# Side-chain substitutions in an antibody Fv against a cytochrome b5 domain protein

The target is a cytochrome b5 heme-binding domain-containing protein from unclassified Klosneuvirinae.

Target sequence: MKMRSFTLDEVKVHNGEKDCWIVIRDFVYDVTEFLELHPGGKEVLLKCGGTDCTGEFEEIMHSDAAEKLMEKYLVGRYSRLVVKEVEED

Starting Fv, numbered sequentially along each chain: VH: QVQLVQSGAELKKPGASVKLSCKASGYTFTLNSMSWVKQATGQGLEWIGEIIPIISITYYNEKFKGRATLTADKSTSTAYMELRSLRSEDSAVYFCARFDHSIGLDIWGTGTTVTVSS VL: DIQMTQSPSSLSASVGDRVTITCKASDHIDEFLAWYQQKPGQAPRLLISGAYELQTGVPSRFSGSGTGKDYTLTISSLQPEDFATYYCQQSHDDVHTFGGGTKVEIK

Structure prediction before any mutation:
């Protein structure tokens, strides 16, 4: 099974209450359905929407329980490499 | 201080199996994947495979598929590589290294030497 | 699998020389390429990510270039601590192939 990777451009558009993705380290998470359940309030997660919030995660969501919940929301890998045009093909 | 601490040297006979460990500390284990790399004495680096601990997905170099098994224990932040049906050409140093899709292998263990002799 | 052909396999150089090492991929790897340095008895050290991005603590005399299938590591003025073996690795595909390595020796 191949895990899909997402670019910054693909992640950044998912930045609202009805469609919220965050990047933590190497992975992308769709946390839309977790927003109302987040112990620190949904505004904390919404500030991360469409962005890399690894640092914020380590400050706010570093418990074992939070890590297990993130397994449920994983959607793929994150690539900050911007694809350059291929001169062949 | 991010570290990967690898298990100690192994001496094995042909046909045996070995299971090597790689304990991660100083970062959240499930936020990256782990790769394993072989280097025989005086030889180059050979990629064995990768495990993504959060969902237990593995990828293998075809050369090792069927003989190598990568696993991880999230509760102990430890990655494992088991290599079966050992041959003399499996004598090598085996590294674990943290992988980041955008960066590469940014943190390396110190390696575990495996010696396979008849 | 994508094969990485690294050249030369070894070279001899003097302190101050400009050193160029190349890696050619058998298919396009879209700059998913890293360069590593390894000294005897040590684990490799990541030098460059994404073909171009110098890692923290790596001297500015190291640089990467290339696109598509052809990539180059350059050391602009070789220093004594740069005598080592260098490897490229692609991570575009699920199998992350290393080049064969380039040993840089003192002349």
């Amino acid at each position: 099974m191949k895990m899909r990777s997402f670019t910054l451009d693909e992640v950044k558009v998912h930045n609202g209450e009805k469609d919220c993705w965050i990047v933590i380290r190497d992975f992308v998470y769709d946390v839309t359905e977790f927003l109302e359940l987040h112990p620190g309030g949904k505004e904390v997660l919404l500030k991360c929407g469409g962005t890399d919030c690894t640092g914020e995660f380590e400050e706010i969501m570093h418990s074992d329980a939070a890590e297990k919940l993130m397994e449920k929301y994983l959607v793929g890998r994150y690539s900050r490499l911007v694809v350059k045009e291929v001169e062949e093909d | 201080q991010v570290q990967l601490v690898q298990s100690g040297a192994e001496l094995k006979k042909p046909g045996a199996s070995v299971k090597l460990s790689c304990k991660a500390s100083g970062y959240t284990f499930t936020l990256n994947s782990m790769s394993w790399v072989k280097q025989a004495t005086g030889q180059g680096l050979e990629w064995i495979g990768e495990i993504i601990p959060i969902i237990s997905i593995t990828y293998y170099n075809e050369k090792f598929k069927g003989r190598a098994t990568l696993t991880a224990d999230k509760s102990t932040s430890t990655a494992y590589m088991e290599l079966r049906s050992l041959r003399s050409e499996d004598s090598a140093v085996y590294f674990c290294a943290r992988f980041d899709h955008s960066i590469g292998l940014d943190i390396w263990g110190t390696g575990t030497t495996v010696t396979v002799s008849s | 699998d994508i094969q990485m052909t690294q050249s030369p396999s070894s070279l001899s150089a003097s302190v101050g020389d400009r050193v160029t090492i190349t890696c050619k991929a058998s298919d396009h790897i879209d700059e998913f390429l890293a360069w590593y340095q390894q000294k005897p008895g040590q684990a490799p050290r990541l030098l460059i990510s994404g073909a171009y991005e110098l890692q923290t603590g790596v001297p500015s005399r190291f640089s990467g270039s290339g696109t598509g299938k052809d990539y180059t590591l350059t050391i602009s003025s070789l220093q004594p601590e740069d005598f080592a073996t260098y490897y490229c690795q692609q991570s575009h595909d699920d199998v992350h192939t290393f080049g064969g390595g380039t040993k840089v020796e003192i002349k």

All structures and outcomes here are model predictions, untested by experiment.

## Light-chain D94N

The first variant carries light-chain D94N, and the predicted outcome is essentially no change in binding. Both aspartate and asparagine pack against target K2 from this CDR-L3 position, so the negative charge appears dispensable. The starting design remains the parent.

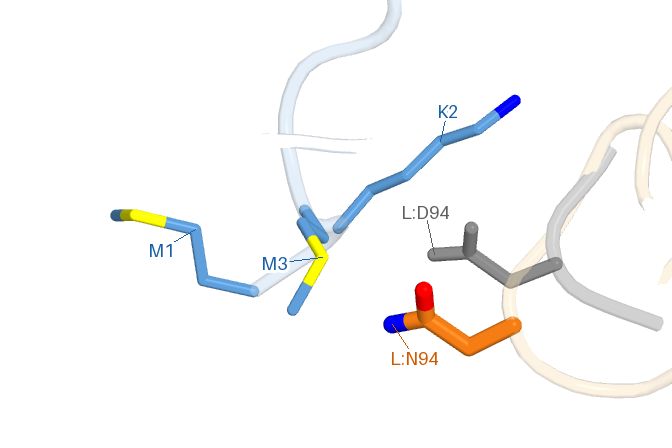
Light-chain D94N beside target M1, K2 and M3, with the old side chain gray, the new one orange and target residues blue. Each close-up shows one of several predicted models, with close polar atoms joined by dashes; only those that persist from model to model count as bonds in the text.

## Heavy-chain S102N

In a word, heavy-chain S102N is predicted to be neutral. Like serine, asparagine in CDR-H3 hydrogen-bonds to the backbone of target Y78 and R80. Its added contact with target S79 brings no evident benefit, and the parent stands.

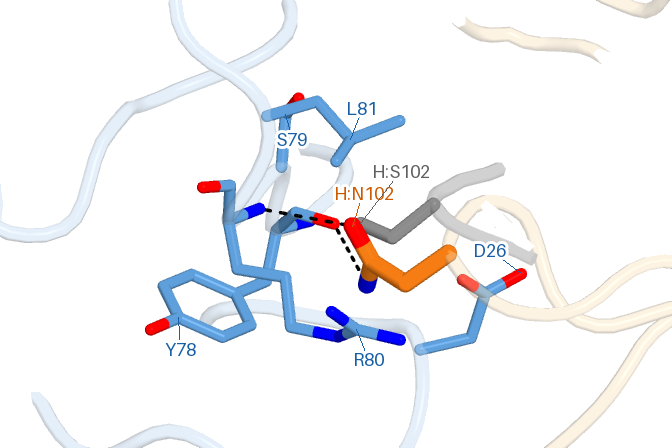
Heavy-chain S102N with target D26, Y78, S79, R80 and L81.

## Light-chain E31D

Compared with the parent, light-chain E31D shows about the same predicted affinity. This CDR-L1 residue only grazes target L81 and K84 at either length, so shortening it probably disturbs little. Glutamate stays.

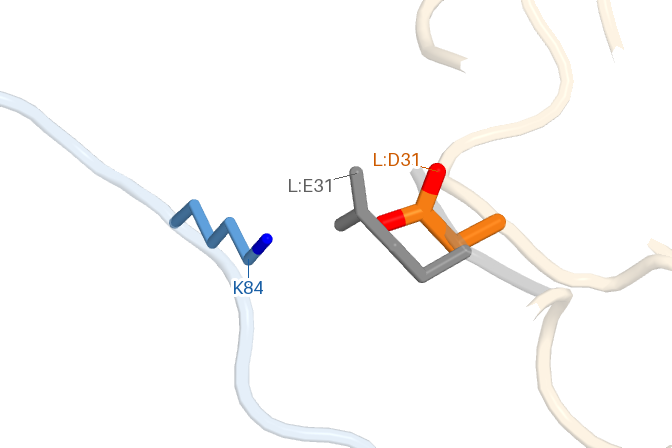
Light-chain E31D near target K84.

## Heavy-chain I55L

Heavy-chain I55L produces unaltered binding in the model. Moving the side chain's branch point in CDR-H2 exchanges packing on target M3 and L74 for packing on E71. Elsewhere, light-chain D94 gains a salt bridge with target K2. The changes may offset one another, and isoleucine is kept.

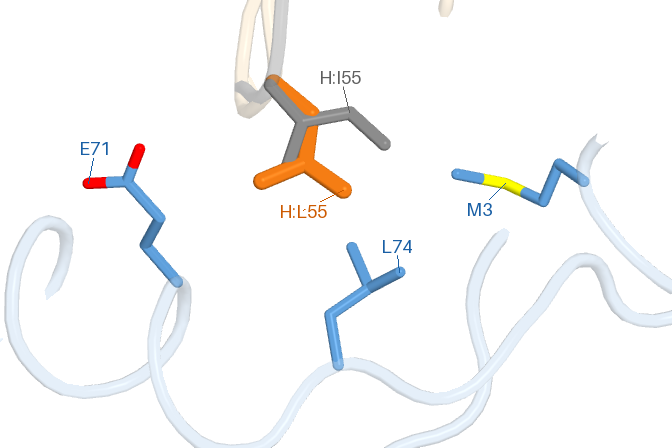
Heavy-chain I55L with target M3, E71 and L74.

## Heavy-chain I103L

The next substitution is heavy-chain I103L, and the predicted outcome is an improvement. Both isomers make only glancing contact with target R80, so direct contacts do not explain the gain. Leucine may subtly reshape CDR-H3: heavy-chain H101 now packs on target S5, while heavy-chain S102 loses its bond to the target Y78 backbone. This variant becomes the parent.

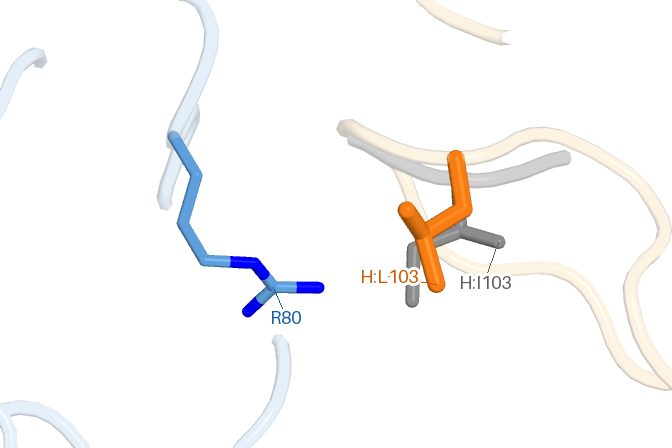
Heavy-chain I103L near target R80.

## Heavy-chain T30F

The prediction for heavy-chain T30F can be summed up as better. Threonine in CDR-H1 hydrogen-bonds to target E67. Phenylalanine gives up that bond but packs against target F57, E67 and M70. Covering nonpolar helical surface plausibly repays the loss of a polar bond that competes with water. Nearby, heavy-chain L31 gains contact with target E58. The substitution joins I103L in the parent.

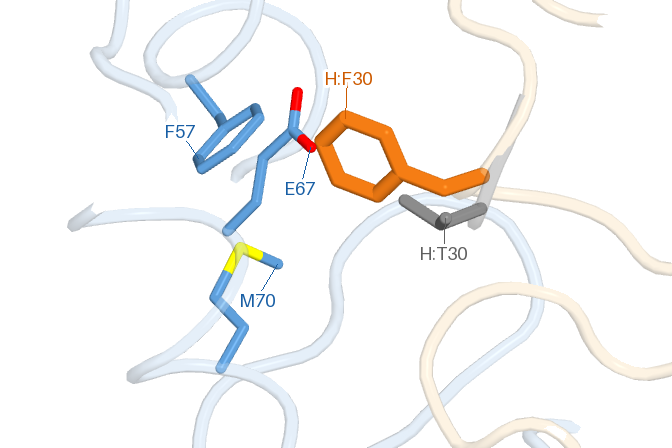
Heavy-chain T30F with target F57, E67 and M70.

## Light-chain D94N with heavy-chain T30F/I103L

Relative to the updated parent, light-chain D94N shows no real change in predicted affinity. Aspartate now packs on target K2 and bonds to its backbone, whereas asparagine merely brushes target M1, K2, M3 and R77. These CDR-L3 contacts seem to contribute little. The parent is unchanged.

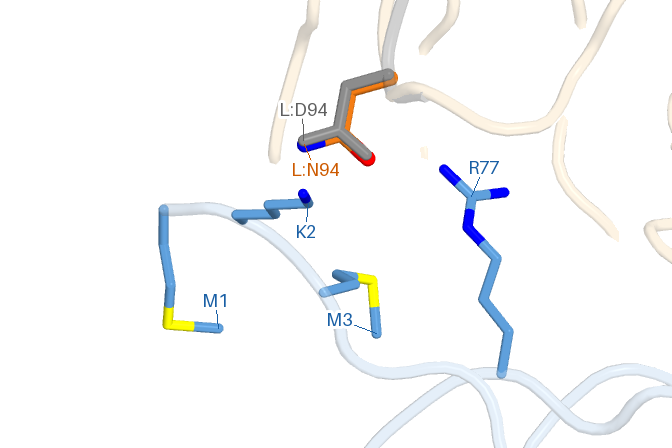
Light-chain D94N with target M1, K2, M3 and R77.

## Heavy-chain I54V

Heavy-chain I54V yields much the same modelled binding. One carbon shorter, valine in CDR-H2 loses contact with target E67 but still packs on M70 and E71, which may be the more useful part of this helix. Isoleucine is retained.

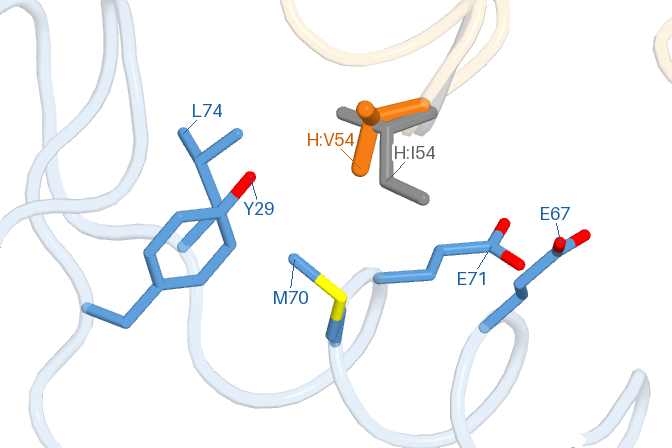
Heavy-chain I54V with target Y29, E67, M70, E71 and L74.

## Heavy-chain S33G/S102G

Two substitutions are made together, heavy-chain S33G/S102G, and the predicted outcome is a steep decline. In CDR-H1, position 33 lies loosely against target F27 and R77 before and after. In CDR-H3, glycine forfeits the packing and backbone hydrogen bond that serine makes with target R80.

Since asparagine preserves those contacts and is tolerated, their loss is a plausible cause. Glycine could also loosen either loop, however, and neither substitution is tested alone. Both serines stay.

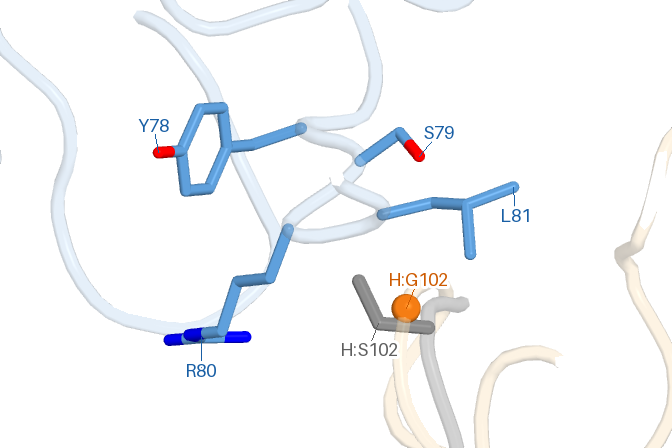
Heavy-chain S102G with target Y78, S79, R80 and L81.

## Heavy-chain L31R

Heavy-chain L31R is, by prediction, far worse. Leucine in CDR-H1 packs among target I24, R25, F57 and E58, and its backbone bonds to that of target D26. The variant cannot be placed reliably on the target, so its contacts are unknown. A long, charged side chain probably fits poorly in this partly hydrophobic site, especially beside another arginine. Leucine remains.

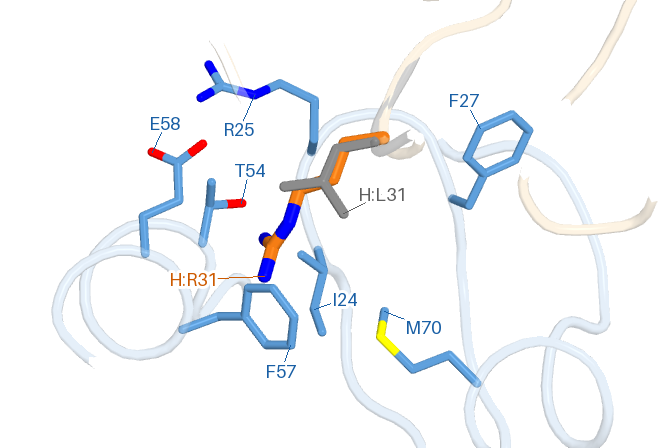
Heavy-chain L31R laid onto the parent's pose, among target I24, R25, F57, E58 and M70.

## Heavy-chain F99T

Against the parent, heavy-chain F99T shows a loss of predicted affinity. The CDR-H3 phenylalanine only skims target D26 and R77, and threonine skims D26 alone. More changes in CDR-H1, where heavy-chain F30 loses target F57 and heavy-chain L31 loses its R25 packing and D26 backbone bond. The ring may therefore support the neighboring loop from within the antibody. It is kept.

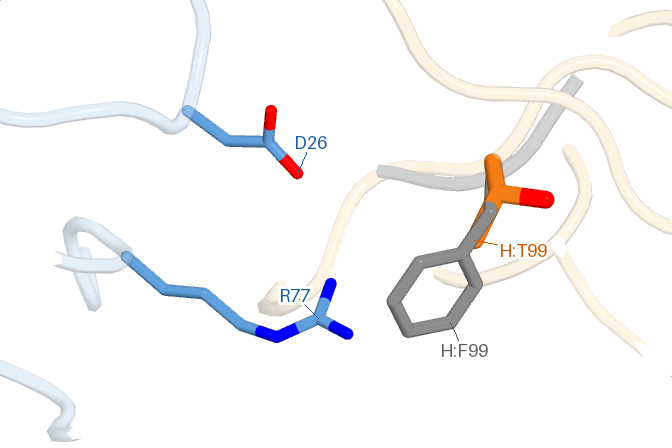
Heavy-chain F99T near target D26 and R77.

## Heavy-chain N32S with light-chain D94N

Heavy-chain N32S with light-chain D94N leaves predicted binding about the same. In CDR-H1, serine hydrogen-bonds to target R25, on which asparagine packs. In CDR-L3, the backbone bond shifts from target K2 to M1. Because D94N alone is neutral in this parent, N32S probably has little effect either. Neither is adopted.

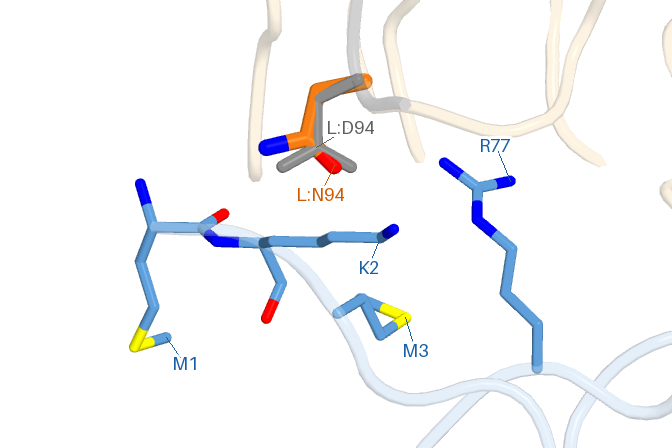
Light-chain D94N with target M1, K2, M3 and R77.

## Light-chain H92Y

The next change is light-chain H92Y, and the computed outcome is no appreciable difference in binding. Both rings sit at the edge of the interface in CDR-L3, scarcely reaching target K2, so the larger one apparently finds nothing more to cover. Histidine stays.

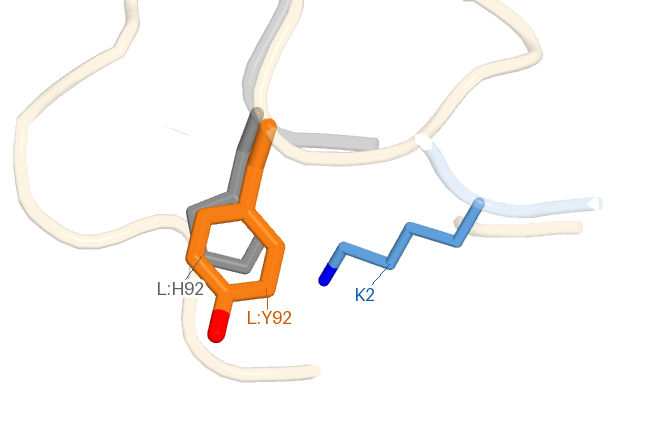
Light-chain H92Y near target K2.

## Heavy-chain H101F

Neutral best describes the prediction for heavy-chain H101F. Phenylalanine in CDR-H3 loses histidine's hydrogen bond to target S5, but keeps the packing on target S5, R77 and S79 and the bond from its own backbone to target D26. A flat ring seems to suffice, polar or not. The parent stands.

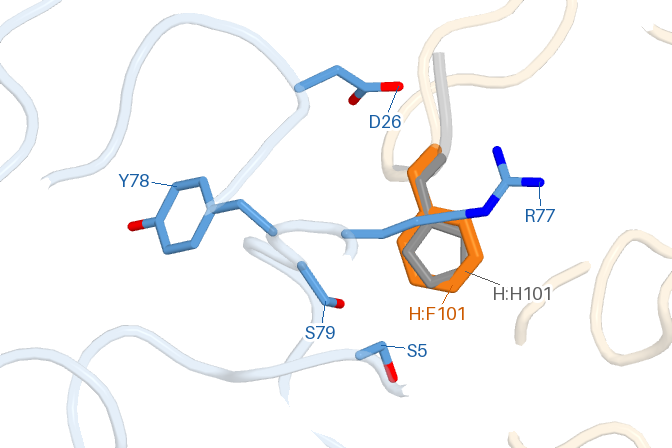
Heavy-chain H101F with target S5, D26, R77, Y78 and S79.

## Heavy-chain L31R/D100N

In comparison with the parent, heavy-chain L31R/D100N shows a large loss of predicted affinity. D100 in CDR-H3 lies near the like-charged target D26 but also forms a salt bridge with target R80, so neutralizing it would remove both repulsion and attraction. Again no dependable complex emerges. Replacing leucine in CDR-H1 is enough to cause this, so D100N offers no rescue and its own effect is unknown. Both are discarded.

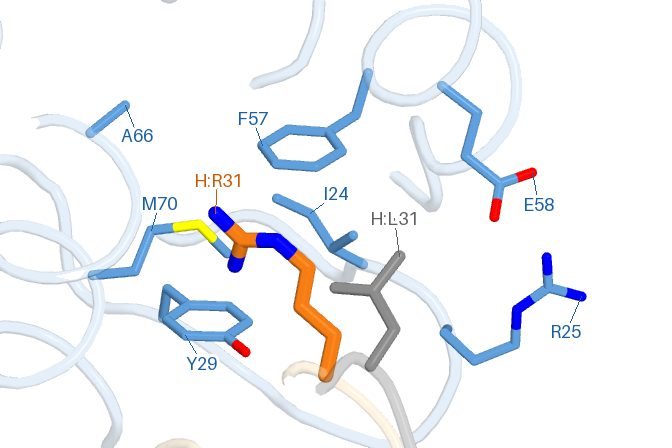
Heavy-chain L31R laid onto the parent's pose, among target I24, R25, Y29, F57, E58 and M70.

## Heavy-chain I54H/L103Y

Heavy-chain I54H/L103Y produces weaker modelled binding. Histidine in CDR-H2 keeps target M70 and E71, loses E67 and hydrogen-bonds to Y29. Tyrosine in CDR-H3 packs on and hydrogen-bonds to target R80, while the salt bridge from heavy-chain D100 to that arginine disappears. The new bonds may not repay this loss or the cost of burying polar groups, but the two substitutions cannot be separated. The parent is retained.

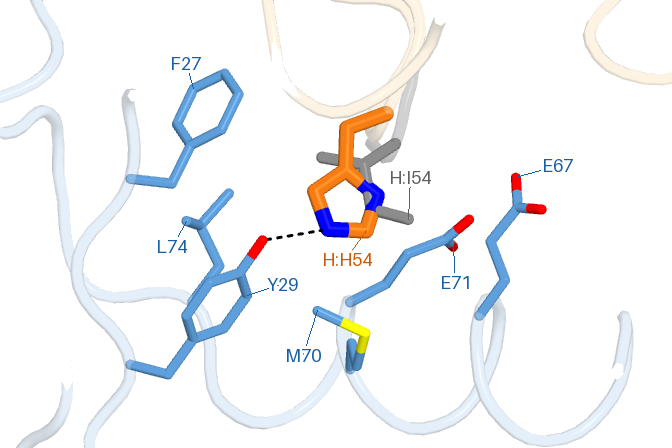
Heavy-chain I54H with target F27, Y29, E67, M70, E71 and L74.

## Heavy-chain N32T/Y59F

Heavy-chain N32T/Y59F is introduced, and the predicted outcome is an improvement. Threonine in CDR-H1 preserves the packing on target R25. In CDR-H2, removing the tyrosine hydroxyl exchanges a hydrogen bond to the target M1 backbone for packing on target M3, a natural partner for a nonpolar ring.

Heavy-chain CDR-H3 also gains packing on target D26 and L81, but it does so in the neutral N32S/D94N variant too, so this is unlikely to be the whole explanation. Neither substitution can be credited alone, and both are carried forward.

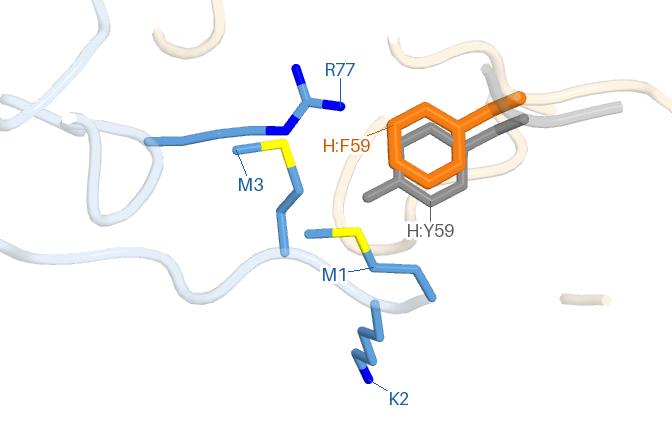
Heavy-chain Y59F with target M1, K2, M3 and R77.

## The final design

The best design combines heavy-chain T30F/N32T/Y59F/I103L with the original light chain. It is predicted to bind far better than the starting Fv, and its interface is modelled with confidence.

Final sequence: VH: QVQLVQSGAELKKPGASVKLSCKASGYTFFLTSMSWVKQATGQGLEWIGEIIPIISITFYNEKFKGRATLTADKSTSTAYMELRSLRSEDSAVYFCARFDHSLGLDIWGTGTTVTVSS VL: DIQMTQSPSSLSASVGDRVTITCKASDHIDEFLAWYQQKPGQAPRLLISGAYELQTGVPSRFSGSGTGKDYTLTISSLQPEDFATYYCQQSHDDVHTFGGGTKVEIK

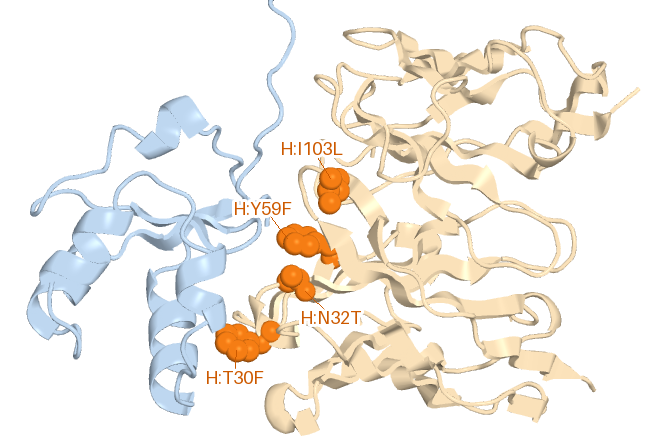
The final complex, with the target pale blue, the binder pale orange and side chains that differ from the start as orange spheres.

## What this target wants from a binder

The predictions favor nonpolar side chains against the target's helices and adjoining strands. Heavy-chain L31, packed among target I24, R25, F57 and E58, appears central. Heavy-chain position 30 favors phenylalanine over threonine, although only its packing on target E67 persists in the final model. Heavy-chain 54 and 55 accept aliphatic residues along target M70, E71 and L74. Heavy-chain F59 on target M3 and T32 on target R25 are favored as a pair.

Along target R77 to L81, the models favor a ring at heavy-chain 101, a small hydrogen-bonding residue at 102, and leucine at 103, with F99 as a likely support. Heavy-chain E50 and D100 form salt bridges with target R77 and R80, though their value is not isolated. Light-chain 31, 92 and 94 tolerate the substitutions tried.

In the heavy chain, the predictions argue most strongly against arginine at 31 and paired glycines at 33 and 102, and also against threonine at 99 and the I54H/L103Y combination. Overall, they favor well-fitted packing over extra hydrogen bonds alone.